# Shaping a minibinder for an ASCH domain

How can a small protein fit a surface that mixes charge with grease? This site on an ASCH domain-containing protein from Bacteroidales places acidic loops beside aromatic and aliphatic side chains. Covering nonpolar groups is generally favorable, but polar groups that lose their water need new partners.

The target sequence is: MKELKLEIKQKPFDDILSGKKDFERREITPKNVVDYVSFVVDGKEYEKEEDIPEGDSEVMVKAKSYDRLKLVTGEYKGKRPYLIIEVKDARVEFLYDENGDFIIGKKGGKEYALAYIIFELGNIVETFKGEK

The starting binder, with 94 residues and four helices, is: GREEVERRVAKIVEILLTGMPGGRKVLIRFFERLLRKFKGKTLEEQLEEWKERLKRTLGFDEEIARKFVERFRDPFTAEELREFVEKLLEKVKQ

Here is the predicted structure of the unmutated complex.
């Protein structure tokens, strides 16, 4: 059972809680890519580059496999509201312009291809209204 | 021309290398496997193979992978494409 904890603003939290929204989208940056991307070799998932087995097998880059998201919102005071929701599937998508070229982001003077992880959400399994 | 295509593609590879932790090992394995698949192939077969590897390994959309490889069709021979991929591999190993 793998669970990823994410902070979320109140409006999208409410939309997910009410069922108006069934996905969660997060920008992938060089700083957070370790939380969202894994390596798959011969059907087995590896979280870090050093864990990738040596050899000739193809290494596929895929969204890291999580079973649930824990989405936390509200003010940093007391115990914050949250929901825990199943992840049905996840994928990584690059952004492209009309010419088929990567859209390039810049952060701290470094260029990187803009990409997003998209979590397809399933059933809510737990909610907590918070305590002030 | 060929030199412009090479510069543009080398830039894309550099961006993938710097923007993805673990990208060096992934790209080294990707290009090594691609070169093995190129052996004895026509240019058209090489382009199709590269397109399929982009989709499978790096998750490129079909249309994007197609547009990527179409850059090579007119300015490259099969031998020149293999030589370019060898240069990309050496660059990634550095």
């Amino acid at each position: 059972m793998k669970e990823l904890k994410l902070e979320i603003k109140q409006k999208p939290f409410d939309d997910i809680l009410s069922g108006k929204k069934d996905f969660e989208r997060r920008e992938i940056t060089p700083k957070n890519v370790v939380d969202y991307v894994s390596f798959v070799v011969d059907g087995k998932e590896y979280e870090k580059e050093e864990d990738i087995p040596e050899g000739d097998s193809e290494v596929m880059v895929k969204a890291k496999s999580y079973d649930r998201l824990k989405l936390v919102t509200g003010e940093y005071k007391g115990k914050r509201p949250y929901l825990i929701i199943e992840v049905k599937d996840a994928r990584v998508e690059f952004l492209y312009d009309e010419n088929g070229d990567f859209i390039i982001g810049k952060k701290g003077g470094k260029e990187y291809a803009l990409a997003y992880i998209i979590f397809e959400l399933g059933n809510i399994v737990e909610t907590f209204k918070g305590e002030k | 021309g060929r030199e412009e295509v090479e510069r543009r593609v080398a830039k894309i590879v550099e961006i993938l290398l710097t923007g993805m932790p673990g990208g060096r090992k992934v790209l080294i394995r990707f290009f090594e496997r691609l070169l093995r698949k190129f052996k004895g192939k026509t240019l058209e077969e090489q382009l199709e193979e590269w397109k399929e590897r982009l989709k499978r390994t790096l998750g490129f959309d079909e249309e994007i992978a197609r547009k990527f490889v179409e850059r090579f069709r007119d300015p490259f021979t099969a031998e020149e494409l293999r030589e370019f991929v060898e240069k990309l591999l050496e660059k990634v190993k550095q």

All structures and binding outcomes here come from computation, not experiment. Each variant is made from the best design so far and compared with it.

## 1. What does I12Q do in the binder's first helix?

Predicted affinity increases. Isoleucine rests against target F102. Glutamine keeps that contact, reaches target D101 and hydrogen-bonds to the F102 backbone. Its amide probably helps by satisfying a backbone group as a hydrocarbon cannot, although contacts also shift elsewhere. I12Q is carried forward.

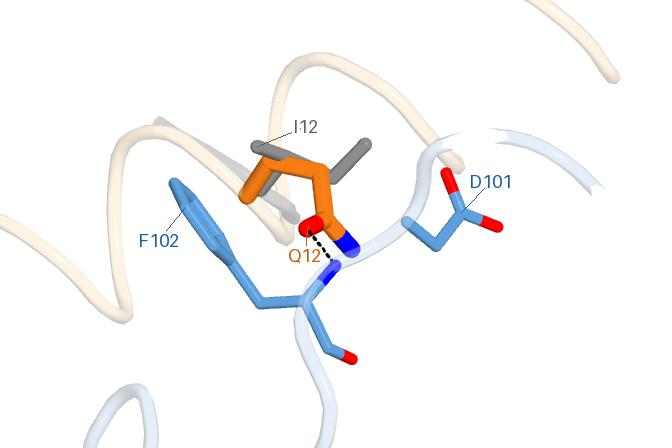
I12Q beside target D101 and F102, with the old side chain gray, the new one orange and target residues blue. Dashes in these pictures mark polar contacts in a single prediction; the text goes by what most predictions agree on, which may be fewer bonds.

## 2. How does R29L fare in helix 2?

Computed binding stays about the same. Arginine hydrogen-bonds to the backbone of target P53, G55 and S57, whereas leucine retains only the contact with V59. New interactions elsewhere, including a salt bridge from binder R33 to target D56, may offset the loss. The binder keeps R29.

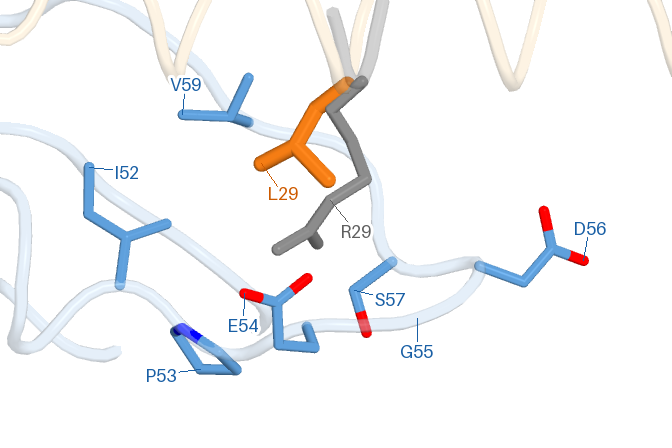
R29L with the target segment from I52 to S57, and V59.

## 3. What happens with K25A, a turn earlier?

This mutation is expected to reduce affinity. Lysine forms a salt bridge with target E54, lies against I52 and hydrogen-bonds to its backbone. Alanine preserves only the contacts with target E49, suggesting that length and positive charge are useful beside this acidic stretch. K25 stays.

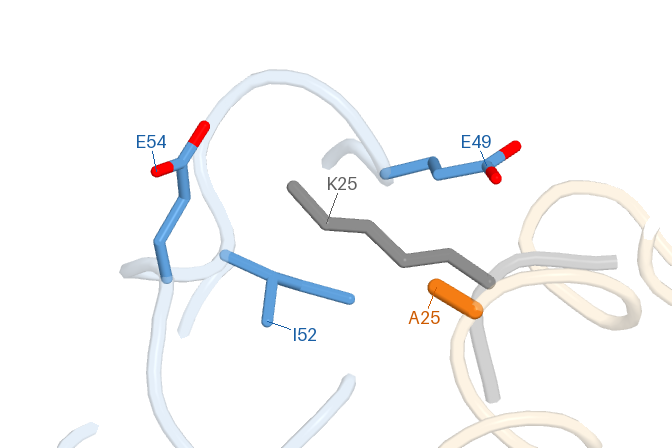
K25A with target E49, I52 and E54.

## 4. What follows from F60V, in the loop after helix 3?

Predicted affinity hardly moves. Phenylalanine touches target Y96 and F102, while the smaller valine reaches only Y96. Binder L58 gains a contact with target F94, which may compensate. The mutation is set aside.

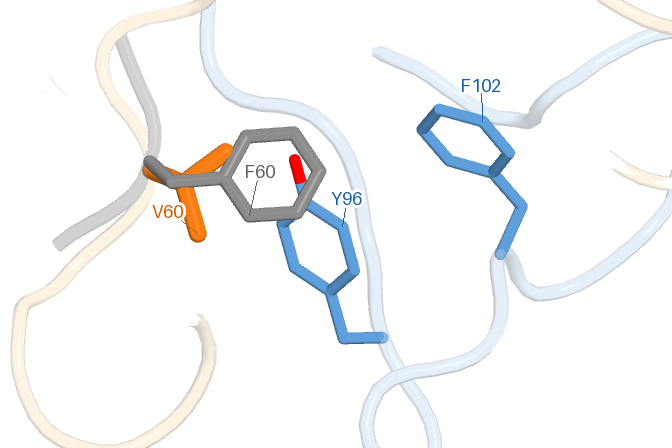
F60V beside target Y96 and F102.

## 5. How does G23V act in the loop before helix 2?

Computed binding goes up. Glycine has no steady target contact, but valine settles against target F39. Covering that ring is a plausible source of the gain, though other contacts rearrange too, including a new backbone hydrogen bond between binder I15 and target A113. G23V joins I12Q in the best design so far.

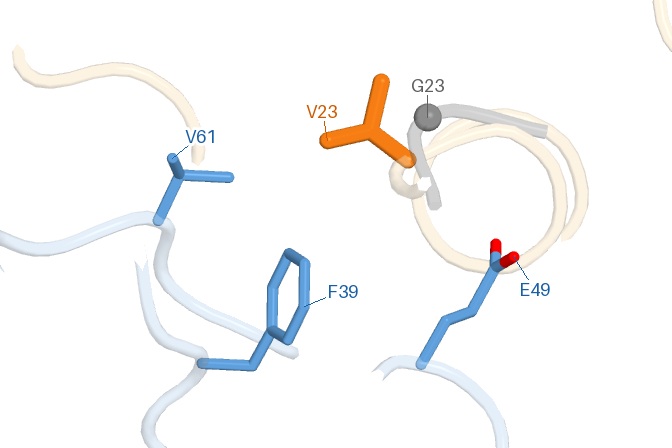
G23V with target F39, E49 and V61.

## 6. What does I64R do in helix 4?

It leaves predicted affinity essentially unchanged. Both side chains lean on target Y96, arginine presumably through its hydrocarbon stem, and the added charge finds no steady salt bridge. I64 is retained.

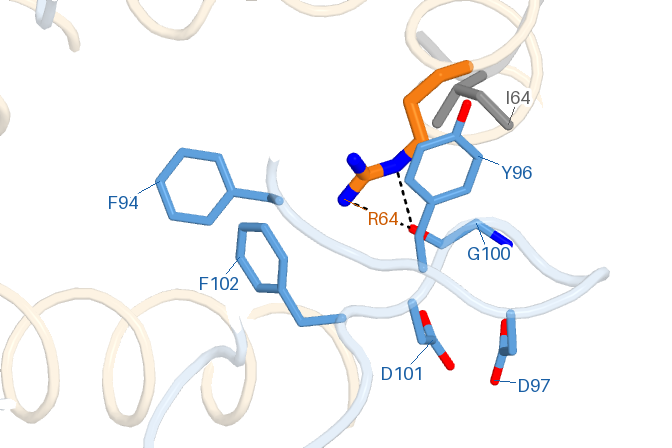
I64R among target F94, Y96, D97, G100, D101 and F102.

## 7. What comes of L58F in helix 3?

Computed binding holds level. Phenylalanine meets target V61 just as leucine does, so the larger ring brings this position no additional partner. The binder keeps L58.

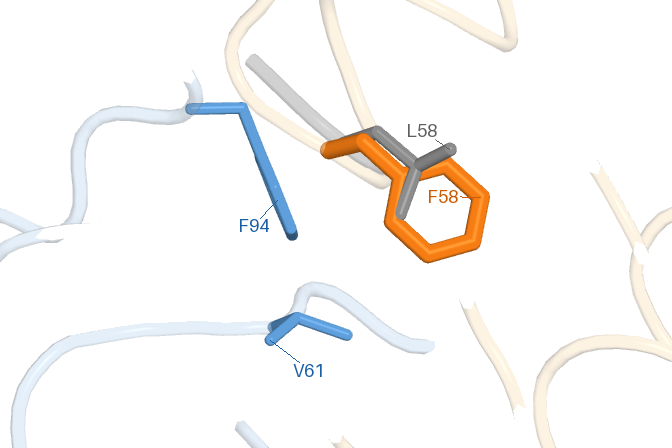
L58F beside target V61 and F94.

## 8. Back in helix 4, how does I64Y compare?

No appreciable change in affinity is expected. Tyrosine, like isoleucine and arginine, sits against target Y96. That contact seems to accept quite different side chains, and I64 again stays.

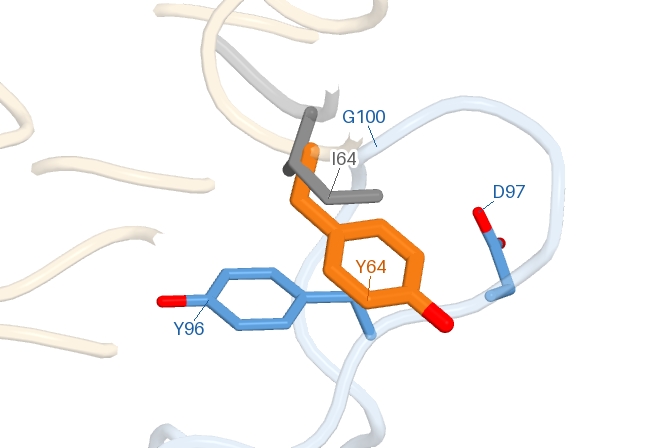
I64Y with target Y96, D97 and G100.

## 9. What if helix 2 takes V26L and R29M together?

The pair leaves computed binding about where it was. Leucine keeps valine's contacts with target F39 and V59, but a backbone hydrogen bond to E49 disappears. Methionine trades arginine's hydrogen bonds to the target loop for packing against I52 and S57, while still touching V59. Nonpolar contact may be replacing polar contact, though the separate effects are unresolved. Neither mutation is kept.

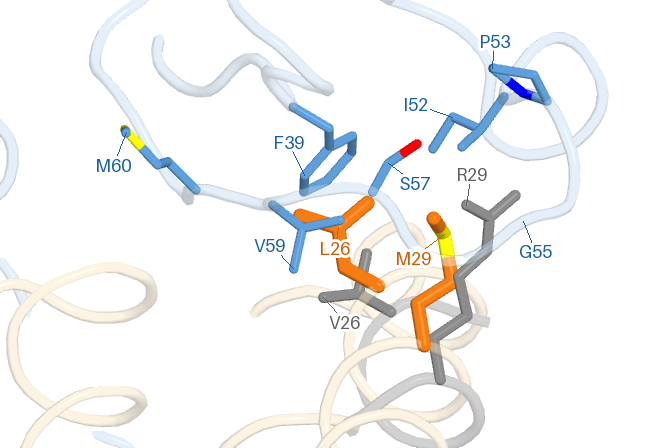
V26L and R29M with target residues including F39, I52, S57 and V59.

## 10. What does the charge reversal R8E do in helix 1?

Predicted affinity is much the same. Arginine's salt bridge to target D101 is lost, and glutamate makes no lasting contact. The bridge may be worth little, as is common when water competes for the charges. R8 remains.

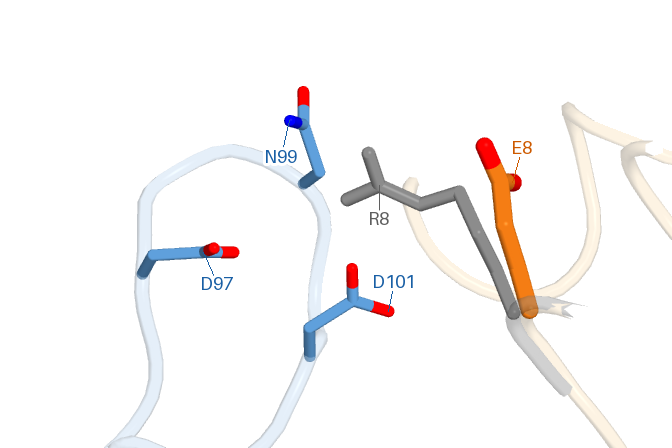
R8E with target D97, N99 and D101.

## 11. How does F68S play out in helix 4?

Computed binding shows no real shift. Phenylalanine and serine both merely graze target N99 and G100, so removing the ring probably takes little from the interface. The variant is not adopted.

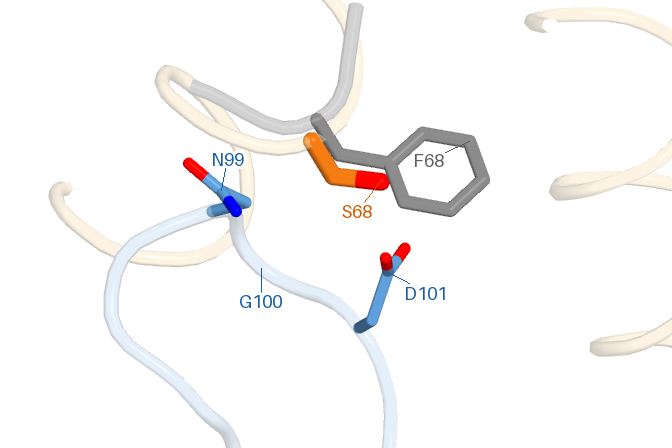
F68S near target N99, G100 and D101.

## 12. What about G22R, in the loop before helix 2?

Affinity is expected to remain similar. Glycine only brushes target F39 and E49. Arginine adds a glancing approach to target K48 but forms no steady salt bridge, despite the nearby acid. G22 stays.

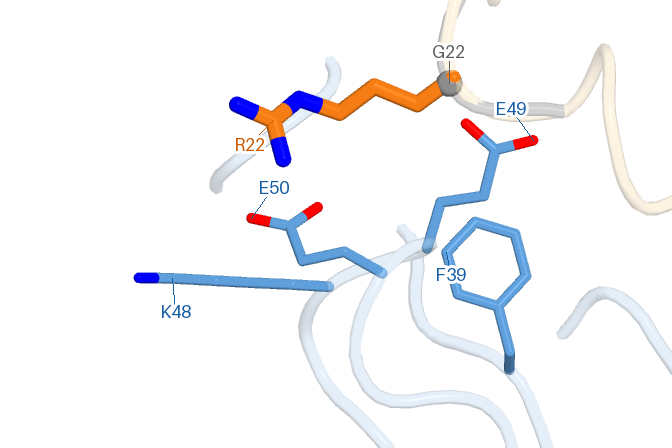
G22R near target F39, K48, E49 and E50.

## 13. How do R8N in helix 1 and V23I in the following loop combine?

Together they make little difference to predicted affinity. Asparagine replaces the salt bridge to target D101 with a hydrogen bond, and isoleucine covers target F39 as valine does. Each position keeps its partner, which may explain the even result. Neither mutation goes forward.

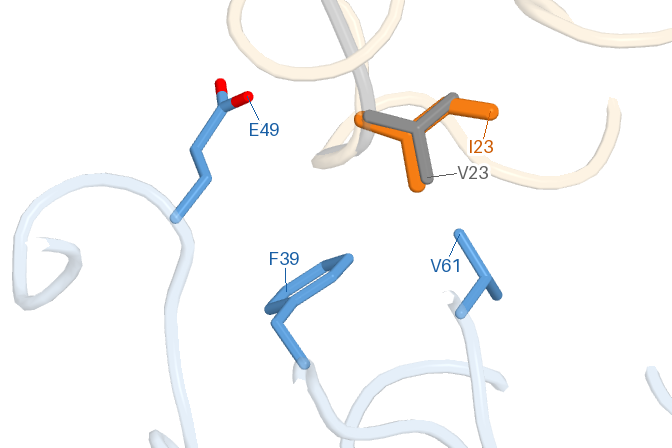
V23I with target F39, E49 and V61.

## 14. What is the effect of L16R in helix 1?

Predicted affinity decreases sharply. Leucine nestles against target F94 and F102. Arginine still touches both rings, so a loss of partners at this position does not explain the drop. The likely cost is placing a strongly hydrated group in a nonpolar patch. Hydrogen bonds from binder V26 and T57 to the target also disappear. L16 is retained.

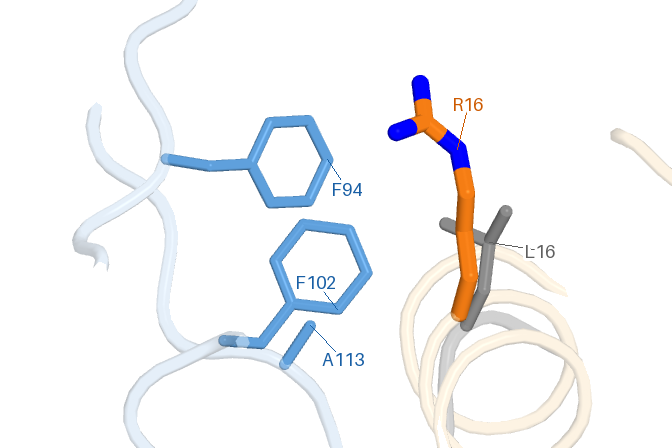
L16R with target F94, F102 and A113.

## 15. What happens when I15Y in helix 1 accompanies D61P in the loop before helix 4?

The combination is expected to enhance affinity. Tyrosine preserves the contacts with target E111, Y112 and A113, including the backbone hydrogen bond to A113, and touches I104 in place of F102. Proline meets target Y96, whereas aspartate has no steady partner. It also removes a negative charge near an acidic loop and may stiffen the binder.

Either mutation or both could be responsible, and the gain comes despite a lost salt bridge between binder K11 and target E111. Both enter the best design so far.

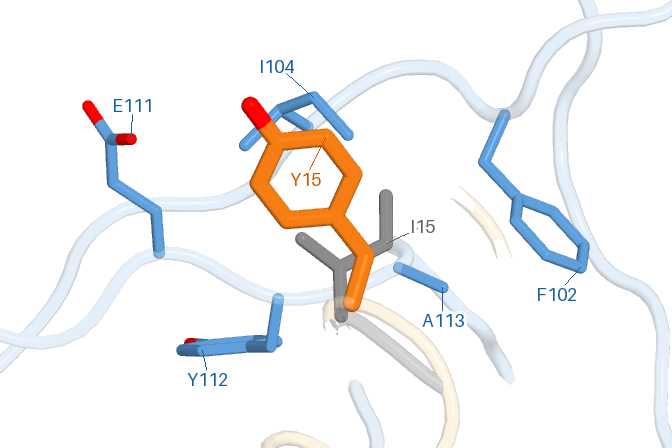
I15Y with target F102, I104, E111, Y112 and A113.

## 16. How does helix 1 respond to L16Q?

Computed binding goes down. Glutamine keeps leucine's contact with target F102 but loses F94, and binder L58 loses its contact with target V61. Since a neutral amide and a charged arginine both fare worse than leucine, this position appears to need a nonpolar side chain. L16 stays.

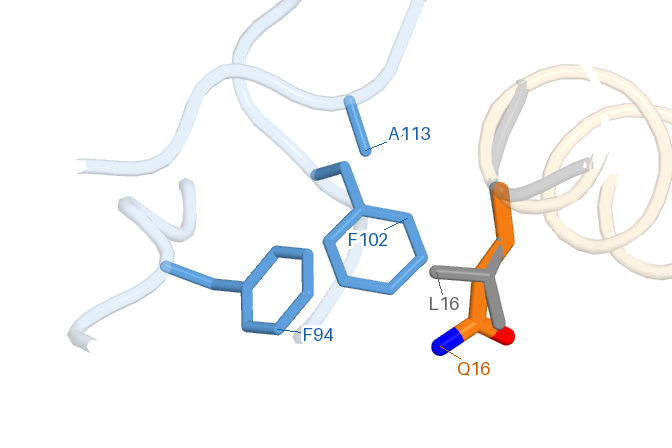
L16Q with target F94, F102 and A113.

## What does this target want from a binder?

The best design overall carries I12Q, I15Y, G23V and D61P. Its predicted binding is far better than that of the starting design, and its interface is modelled with confidence.

Its sequence is: GREEVERRVAKQVEYLLTGMPGVRKVLIRFFERLLRKFKGKTLEEQLEEWKERLKRTLGFPEEIARKFVERFRDPFTAEELREFVEKLLEKVKQ

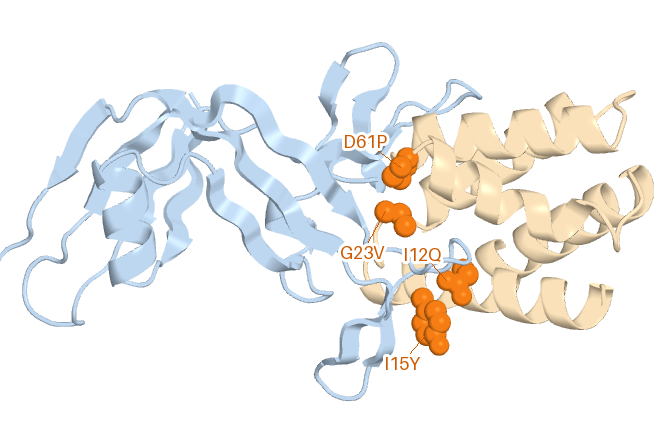
The final complex, with the target pale blue, the binder pale orange and side chains that differ from the start as orange spheres.

The predictions favor nonpolar cover for the target's aromatic rings: leucine at binder position 16 against F94 and F102, and valine or probably isoleucine at 23 against F39. Tyrosine at 15, beside target I104 and Y112, and proline at 61, on target Y96, are favored as a pair.

Among polar residues, they favor glutamine at binder position 12, which bonds to the target's F102 backbone, and lysine over alanine at 25, although its salt bridge to target E54 is absent from the final model. Binder R36, R53, R56 and R71 pair with target acids, and T57 bonds to the backbone of target V59 and V61, but no variant tests these positions.

The substitutions tried at binder positions 8, 22, 26, 29, 58, 60, 64 and 68 change computed binding little, even when a salt bridge or hydrogen bonds vanish. What the predictions discourage is trimming K25 to alanine and, above all, putting a polar or charged side chain at position 16.